# Designing a nanobody against the CPSF30 YTH domain

The target is the YTH domain of Arabidopsis thaliana 30-kDa cleavage and polyadenylation specificity factor 30 (CPSF30).

Target sequence: NRYFVVKSNNRENFELSVQQGVWATQRSNEAKLNEAFDSVENVILIFSVNRTRHFQGCAKMTSRIGGYIGGGNWKHEHGTAQYGRNFSVKWLKLCELSFHKTRNLRNPYNENLPVKISRDCQELEPSVGEQLASLL

Starting nanobody, numbered sequentially along the chain: EVQLVESGGGVVQPGGSLRLSCAASGFTFSKYFDYWYRQAAGIERELIATITMSGSLEYVDSVKGRFTISRDNSENTMYLQMNSLRAEDTGLYYCARLAEVGEIKLYWGQGTLVTVSS

Modelled complex:
Amino acid sequence: NRYFVVKSNNRENFELSVQQGVWATQRSNEAKLNEAFDSVENVILIFSVNRTRHFQGCAKMTSRIGGYIGGGNWKHEHGTAQYGRNFSVKWLKLCELSFHKTRNLRNPYNENLPVKISRDCQELEPSVGEQLASLL
Amino acid sequence: EVQLVESGGGVVQPGGSLRLSCAASGFTFSKYFDYWYRQAAGIERELIATITMSGSLEYVDSVKGRFTISRDNSENTMYLQMNSLRAEDTGLYYCARLAEVGEIKLYWGQGTLVTVSS
């Protein structure tokens, strides 16, 4: 498995993702998610809504990014990059995991910083990703 | 069968108050997020208030200080207390629940109409 922390700019987009089974990230992140999707059976996206200081669940990426997939009338926040193309996801878990409970998990792929300090589409080292997912 | 049913809508004058209720049934797990949305004529449905699994409360800026979301788990009911109502608060108010019942979904009520007019 490969694991990525995914940030939603707002609660509405997180809820829309669950409702429609789709997600979208910035175009600059699409290539690395596609590379991961091509390399392993399971790409797991661990979601945090910005400013909540919690993780809200995880979804499995179920399509490559690059084709047309409808839905995803995403709400845009001021000062954020535009969304790229939609891709399909399957939601696996719903939770409310406080960042405090993850304070001892550090990501070697991000200068050994705590997992709560992750930019959108930050990859987690696989053992750290597995540990974070197990807390969900 | 899961169900959300709103009640408490009605006609009220500007500056008035209303309390909306959302009765939930058929949800077998306690892991969920509860929301109020509203929709005015000709406008997209807007999320206005959230109560998270842990009980944290979130509001859109236009209702902060005037609206309060709450939840009574023993009655399986969520509420929206609306004070200092304005004409722009007129619309259909929907409760919604994000939950796993077989699969993870966002469940919706049918809506209750709030009209603020003099």

All structures and binding outcomes here are computed predictions, not laboratory measurements.

## CDR2 and its neighbors

After Met53 to Pro, Ser54 to Phe and Glu58 to Asp, does the binder bind the target more or less avidly?

Prediction: Far less avidly, it seems. In the parent sequence (the best design so far), Met53 and Ser54 hydrogen-bond to target Glu96, and Glu58 forms a salt bridge with target Arg11. The new design cannot be placed reliably. Proline lacks a backbone NH and might disrupt bonding to Glu96, but no substitution is tested alone.

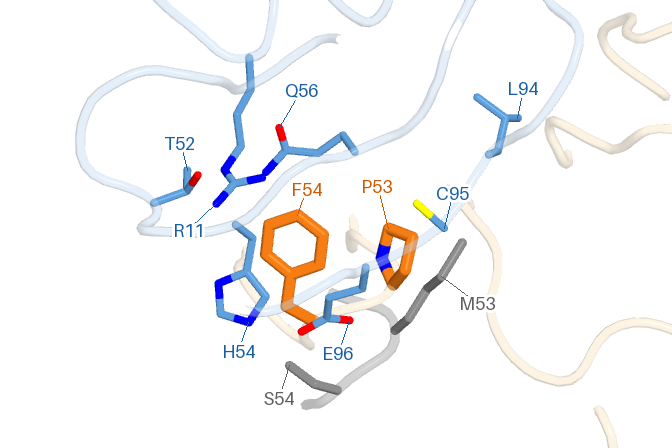
Ser54 to Phe and Met53 to Pro, with old side chains gray, new ones orange, and target residues, including Leu94, Cys95 and Glu96, blue. In every panel, a dashed line is a polar contact in that particular model; only those that persist from model to model count as bonds in the text.

Would a design with Lys31 to Met, Ser54 to Asn and Leu98 to Lys bind more weakly than the parent sequence, or more strongly?

Prediction: Much more weakly, most likely. Binder Leu98 normally nestles against target Phe14, Val18 and Leu94, a hydrophobic patch that probably resists burying a charge. The binder now sits differently: Met31 reaches that patch, Lys98 bonds to the target backbone at Val18 and Gln19, and residue 54 trades target Glu96 for Glu15.

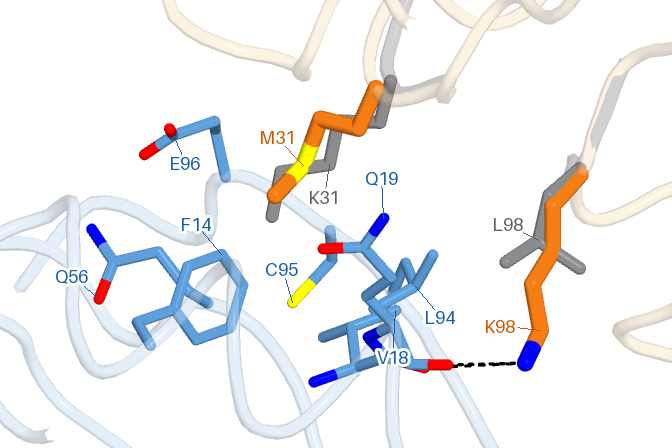
Leu98 to Lys and Lys31 to Met near target Phe14, Val18 and Leu94, with the old binder overlaid on the new pose.

Briefly, what does Met53 to Ile do to binding?

Prediction: It impairs it. Like methionine, isoleucine touches target Leu94, Cys95 and Glu96 and keeps the backbone hydrogen bond to Glu96. Binder Phe33 exchanges target Glu96 for Phe14, and binder Lys31 gains a bond to the target backbone. These contacts do not clearly explain the loss.

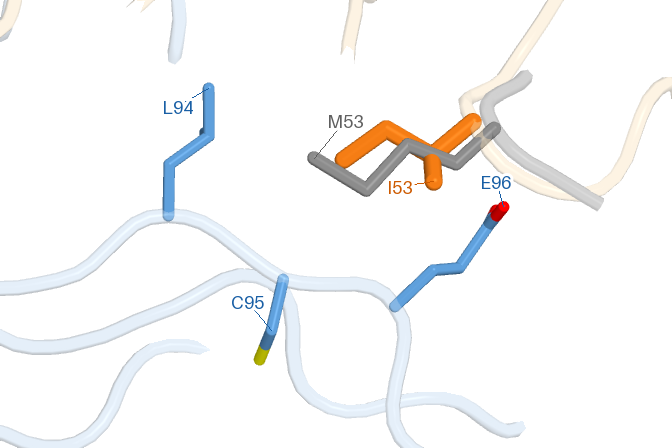
Met53 to Ile beside target Leu94, Cys95 and Glu96.

Do Ser30 to Asn, Phe33 to Tyr and Met53 to Ile compromise binding relative to the parent sequence?

Prediction: No, they improve it, and all three are carried forward. Binder Phe33 rests against target Gln56, Leu94 and Glu96; tyrosine keeps Leu94 and adds a hydrogen bond to the backbone of target Cys95. Residue 30 makes no lasting contact either way, and residue 53 loses Leu94. The new hydroxyl plausibly helps, though this design does not isolate it.

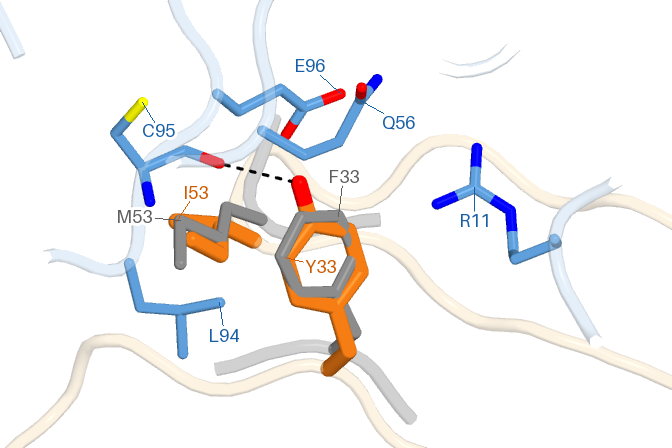
Phe33 to Tyr and Met53 to Ile near target Gln56, Leu94, Cys95 and Glu96.

If we swap in Ile53 to Met, Glu58 to Asp and Leu106 to Ile, does the binder hold onto the target any differently?

Prediction: Not really, so the parent sequence stays. Met53 regains target Leu94, the shorter Asp58 still pairs with target Arg11, and residue 106 moves from target Gln19 to Glu15. Each substitution preserves charge or hydrophobic character, which may explain the tolerance.

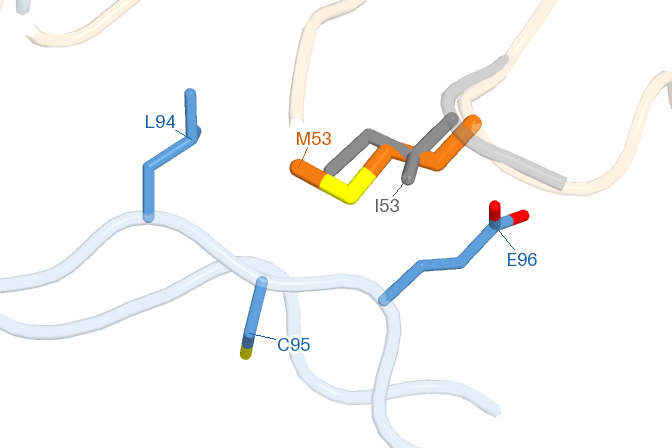
Ile53 to Met beside target Leu94, Cys95 and Glu96.

## The CDR3 loop

Suppose Glu100 to Gln, Ile104 to Val and Leu106 to Ile are introduced into the binder. What happens to its binding?

Prediction: It likely improves, and all three join the parent sequence. Glu100 has no stable partner, whereas Gln100 hydrogen-bonds to the target backbone at Leu92 and Leu94. An amide can donate hydrogen bonds that a carboxylate cannot, which may suit this strand. Residue 104 trades target Leu92 for Val18 while keeping Trp91, Lys93 and Leu94, and residue 106 now touches target Glu15 as well as Gln19. Any of the three could contribute.

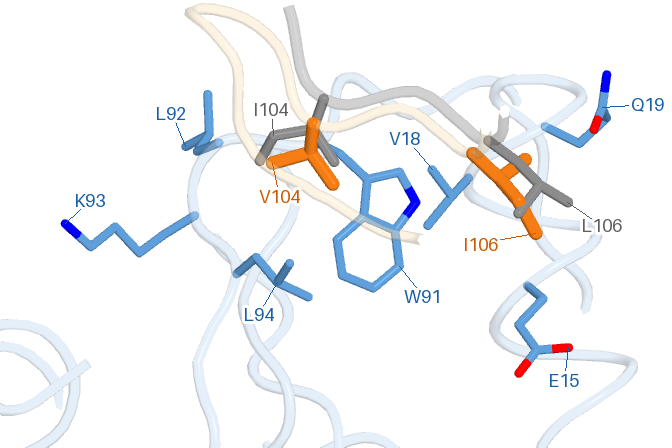
Ile104 to Val and Leu106 to Ile near target Glu15, Val18, Gln19 and Trp91.

After Val101 to Asp, does the binder bind more or less avidly?

Prediction: Slightly more avidly, it seems, and Asp101 is kept. Neither residue touches the target consistently. Binder Leu47 picks up target Arg11, but the contacts offer no direct explanation for the small gain.

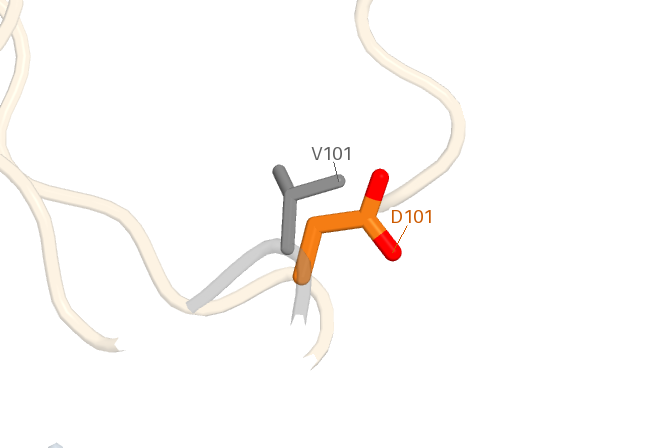
Val101 to Asp, with no target residue close enough to draw.

## Around target Leu94 and Glu96

Would a design with Tyr33 to Trp, Ile53 to Met and Ile106 to Leu bind more weakly than the parent sequence, or more strongly?

Prediction: Far more weakly, most likely. Trp33 spreads over more of the target and bonds to its Glu96, but forfeits the Cys95 backbone bond. Binder residues 52, 53 and 54 each lose a hydrogen bond to Glu96, and residue 106 loses target Glu15. The larger ring may displace CDR2, although the other substitutions could share the blame.

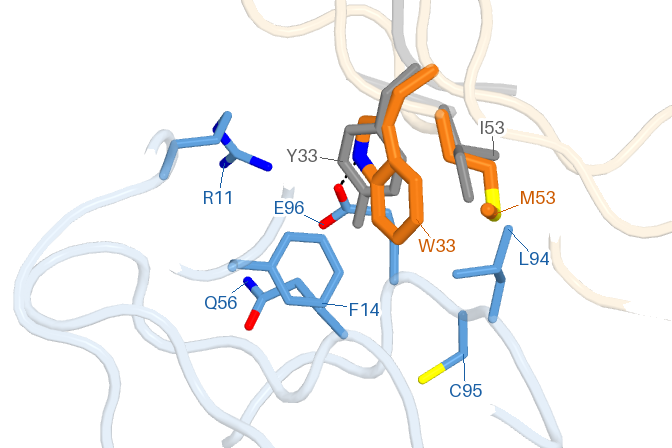
Tyr33 to Trp and Ile53 to Met near target Phe14, Leu94, Cys95 and Glu96.

Briefly, how does Ser54 to Arg affect binding?

Prediction: No appreciable effect, so serine stays. Arg54 keeps the backbone bond to target Glu96, replaces the side-chain bond with packing, and approaches the like charge of target Lys101. The backbone probably matters more here than serine's hydroxyl.

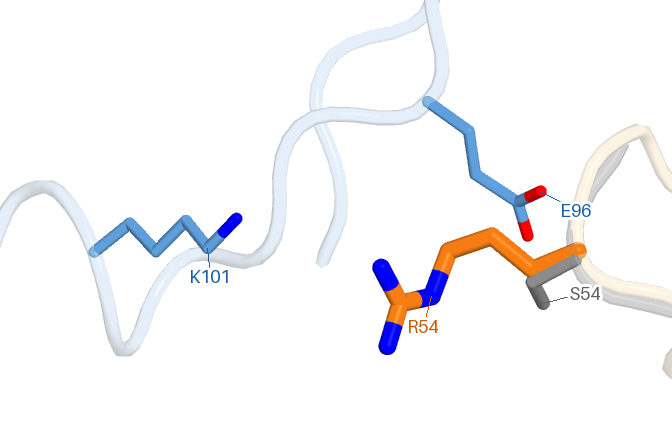
Ser54 to Arg beside target Glu96 and Lys101.

Do Thr52 to Asn, Ser54 to Arg and Val104 to Asn compromise binding relative to the parent sequence?

Prediction: Yes, severely, and no dependable bound arrangement emerges. In the parent sequence, Thr52 bonds to target Glu96 and Val104 lies against target Val18, Trp91, Lys93 and Leu94. Since Arg54 alone is tolerated, suspicion falls on the asparagines: one may upset the bond's geometry, while the other brings an amide to a largely nonpolar surface.

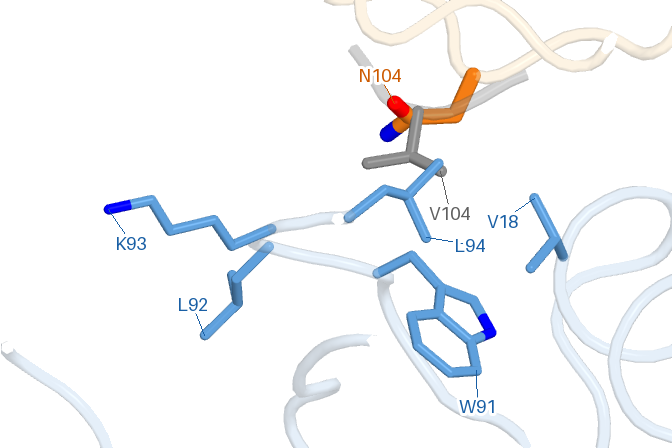
Val104 to Asn near target Val18, Trp91, Lys93 and Leu94.

If we swap in Tyr33 to Phe, Gln100 to His and Ile106 to Phe, does the binder hold on any differently?

Prediction: Yes, it loses much of its hold. Phe33 lacks the hydroxyl that bonds to target Cys95, and His100 only grazes target Leu92 and Leu94. Phe106 keeps isoleucine's partners, but binder Trp108 loses its bond to target Gln19. The combined loss of hydrogen bonds is a plausible cause.

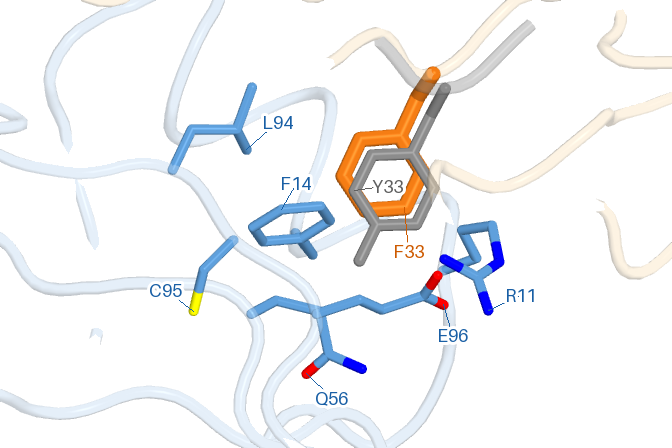
Tyr33 to Phe near target Phe14, Leu94, Cys95 and Glu96.

## The target's helical face and nearby residues

Suppose Thr50 to Trp is introduced into the binder. What happens to its binding?

Prediction: It probably weakens. Both side chains touch target Arg11, but with tryptophan that arginine loses binder Leu47 and its salt bridge to binder Glu58, gaining binder Tyr33 and Tyr35 instead. The bulky ring seems to crowd out a useful charge pair.

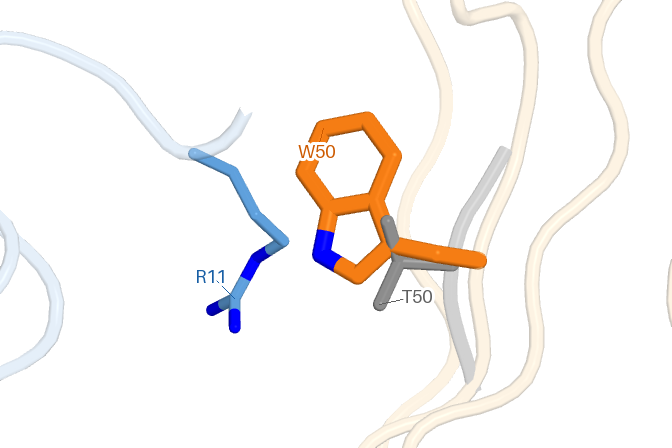
Thr50 to Trp beside target Arg11.

After Tyr33 to Phe alone, does the binder bind more or less avidly?

Prediction: Less avidly, it seems. The ring still meets target Leu94 and adds Glu96, but the Cys95 backbone bond disappears, as does binder Trp108's bond to target Gln19. Only a hydroxyl is removed, which supports the idea that it anchors the ring to the target backbone.

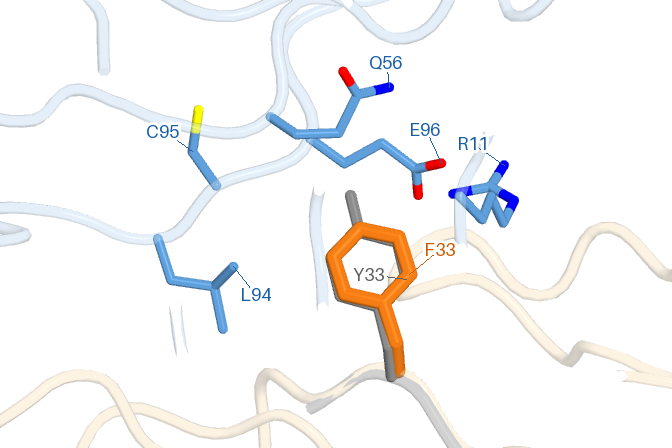
Tyr33 to Phe near target Gln56, Leu94, Cys95 and Glu96.

Would a design with Tyr35 to Lys, Ile53 to Arg and Leu98 to Tyr bind more weakly than the parent sequence, or more strongly?

Prediction: Much more weakly, most likely, with no trustworthy placement on the target. In the parent sequence, Tyr35 bonds to target Glu15, Ile53 lies against target Cys95 and Glu96, and Leu98 covers the hydrophobic patch. Positive charges near these glutamates apparently do not guarantee a fit, and Tyr98 may be too large, but the effects cannot be separated.

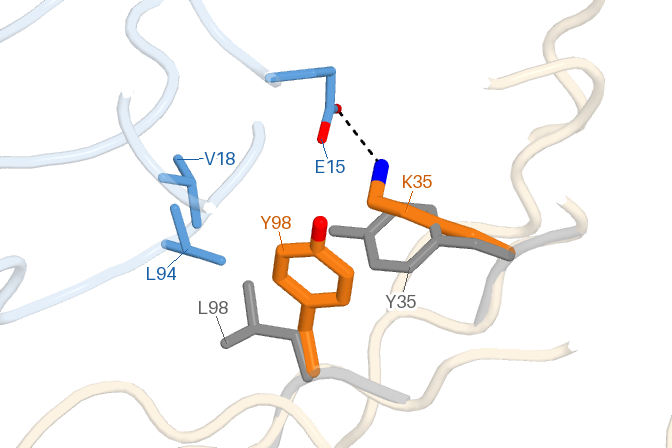
Leu98 to Tyr and Tyr35 to Lys near target Glu15, Val18 and Leu94, with the old binder overlaid on the new pose.

## The whole interface

The best design, predicted to bind far better than the start, carries Ser30 to Asn, Phe33 to Tyr, Met53 to Ile, Glu100 to Gln, Val101 to Asp, Ile104 to Val and Leu106 to Ile.

Final sequence: EVQLVESGGGVVQPGGSLRLSCAASGFTFNKYYDYWYRQAAGIERELIATITISGSLEYVDSVKGRFTISRDNSENTMYLQMNSLRAEDTGLYYCARLAQDGEVKIYWGQGTLVTVSS

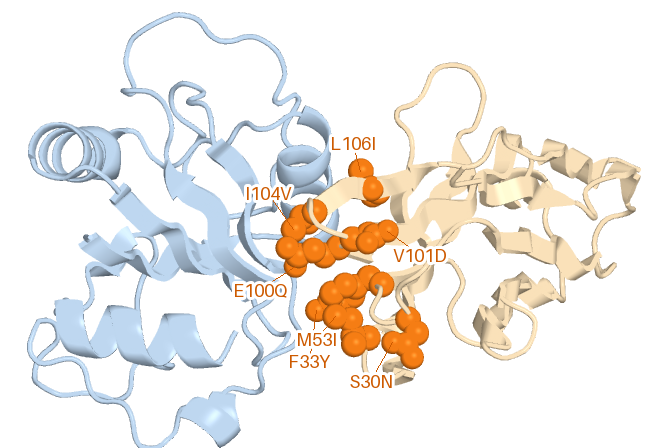
The final complex, target pale blue and binder pale orange, with substituted side chains as orange spheres.

The predictions favor side chains that hydrogen-bond to the target backbone between Leu92 and Cys95: tyrosine at binder position 33 and, less certainly, glutamine at 100. They also favor aliphatic residues at binder positions 98 and 104, over target Val18 and Leu94, and at 106 against the helix.

The favored binder holds target Glu96 through Thr52 and the backbone of residues 53 and 54, target Glu15 through Tyr35 and Tyr37, and target Arg11 through an acidic residue at 58.

The predictions discourage phenylalanine at 33 and tryptophan at 50. Judging only from combined substitutions, tryptophan at 33, proline at 53 and polar or charged residues at 98 or 104 also look best avoided.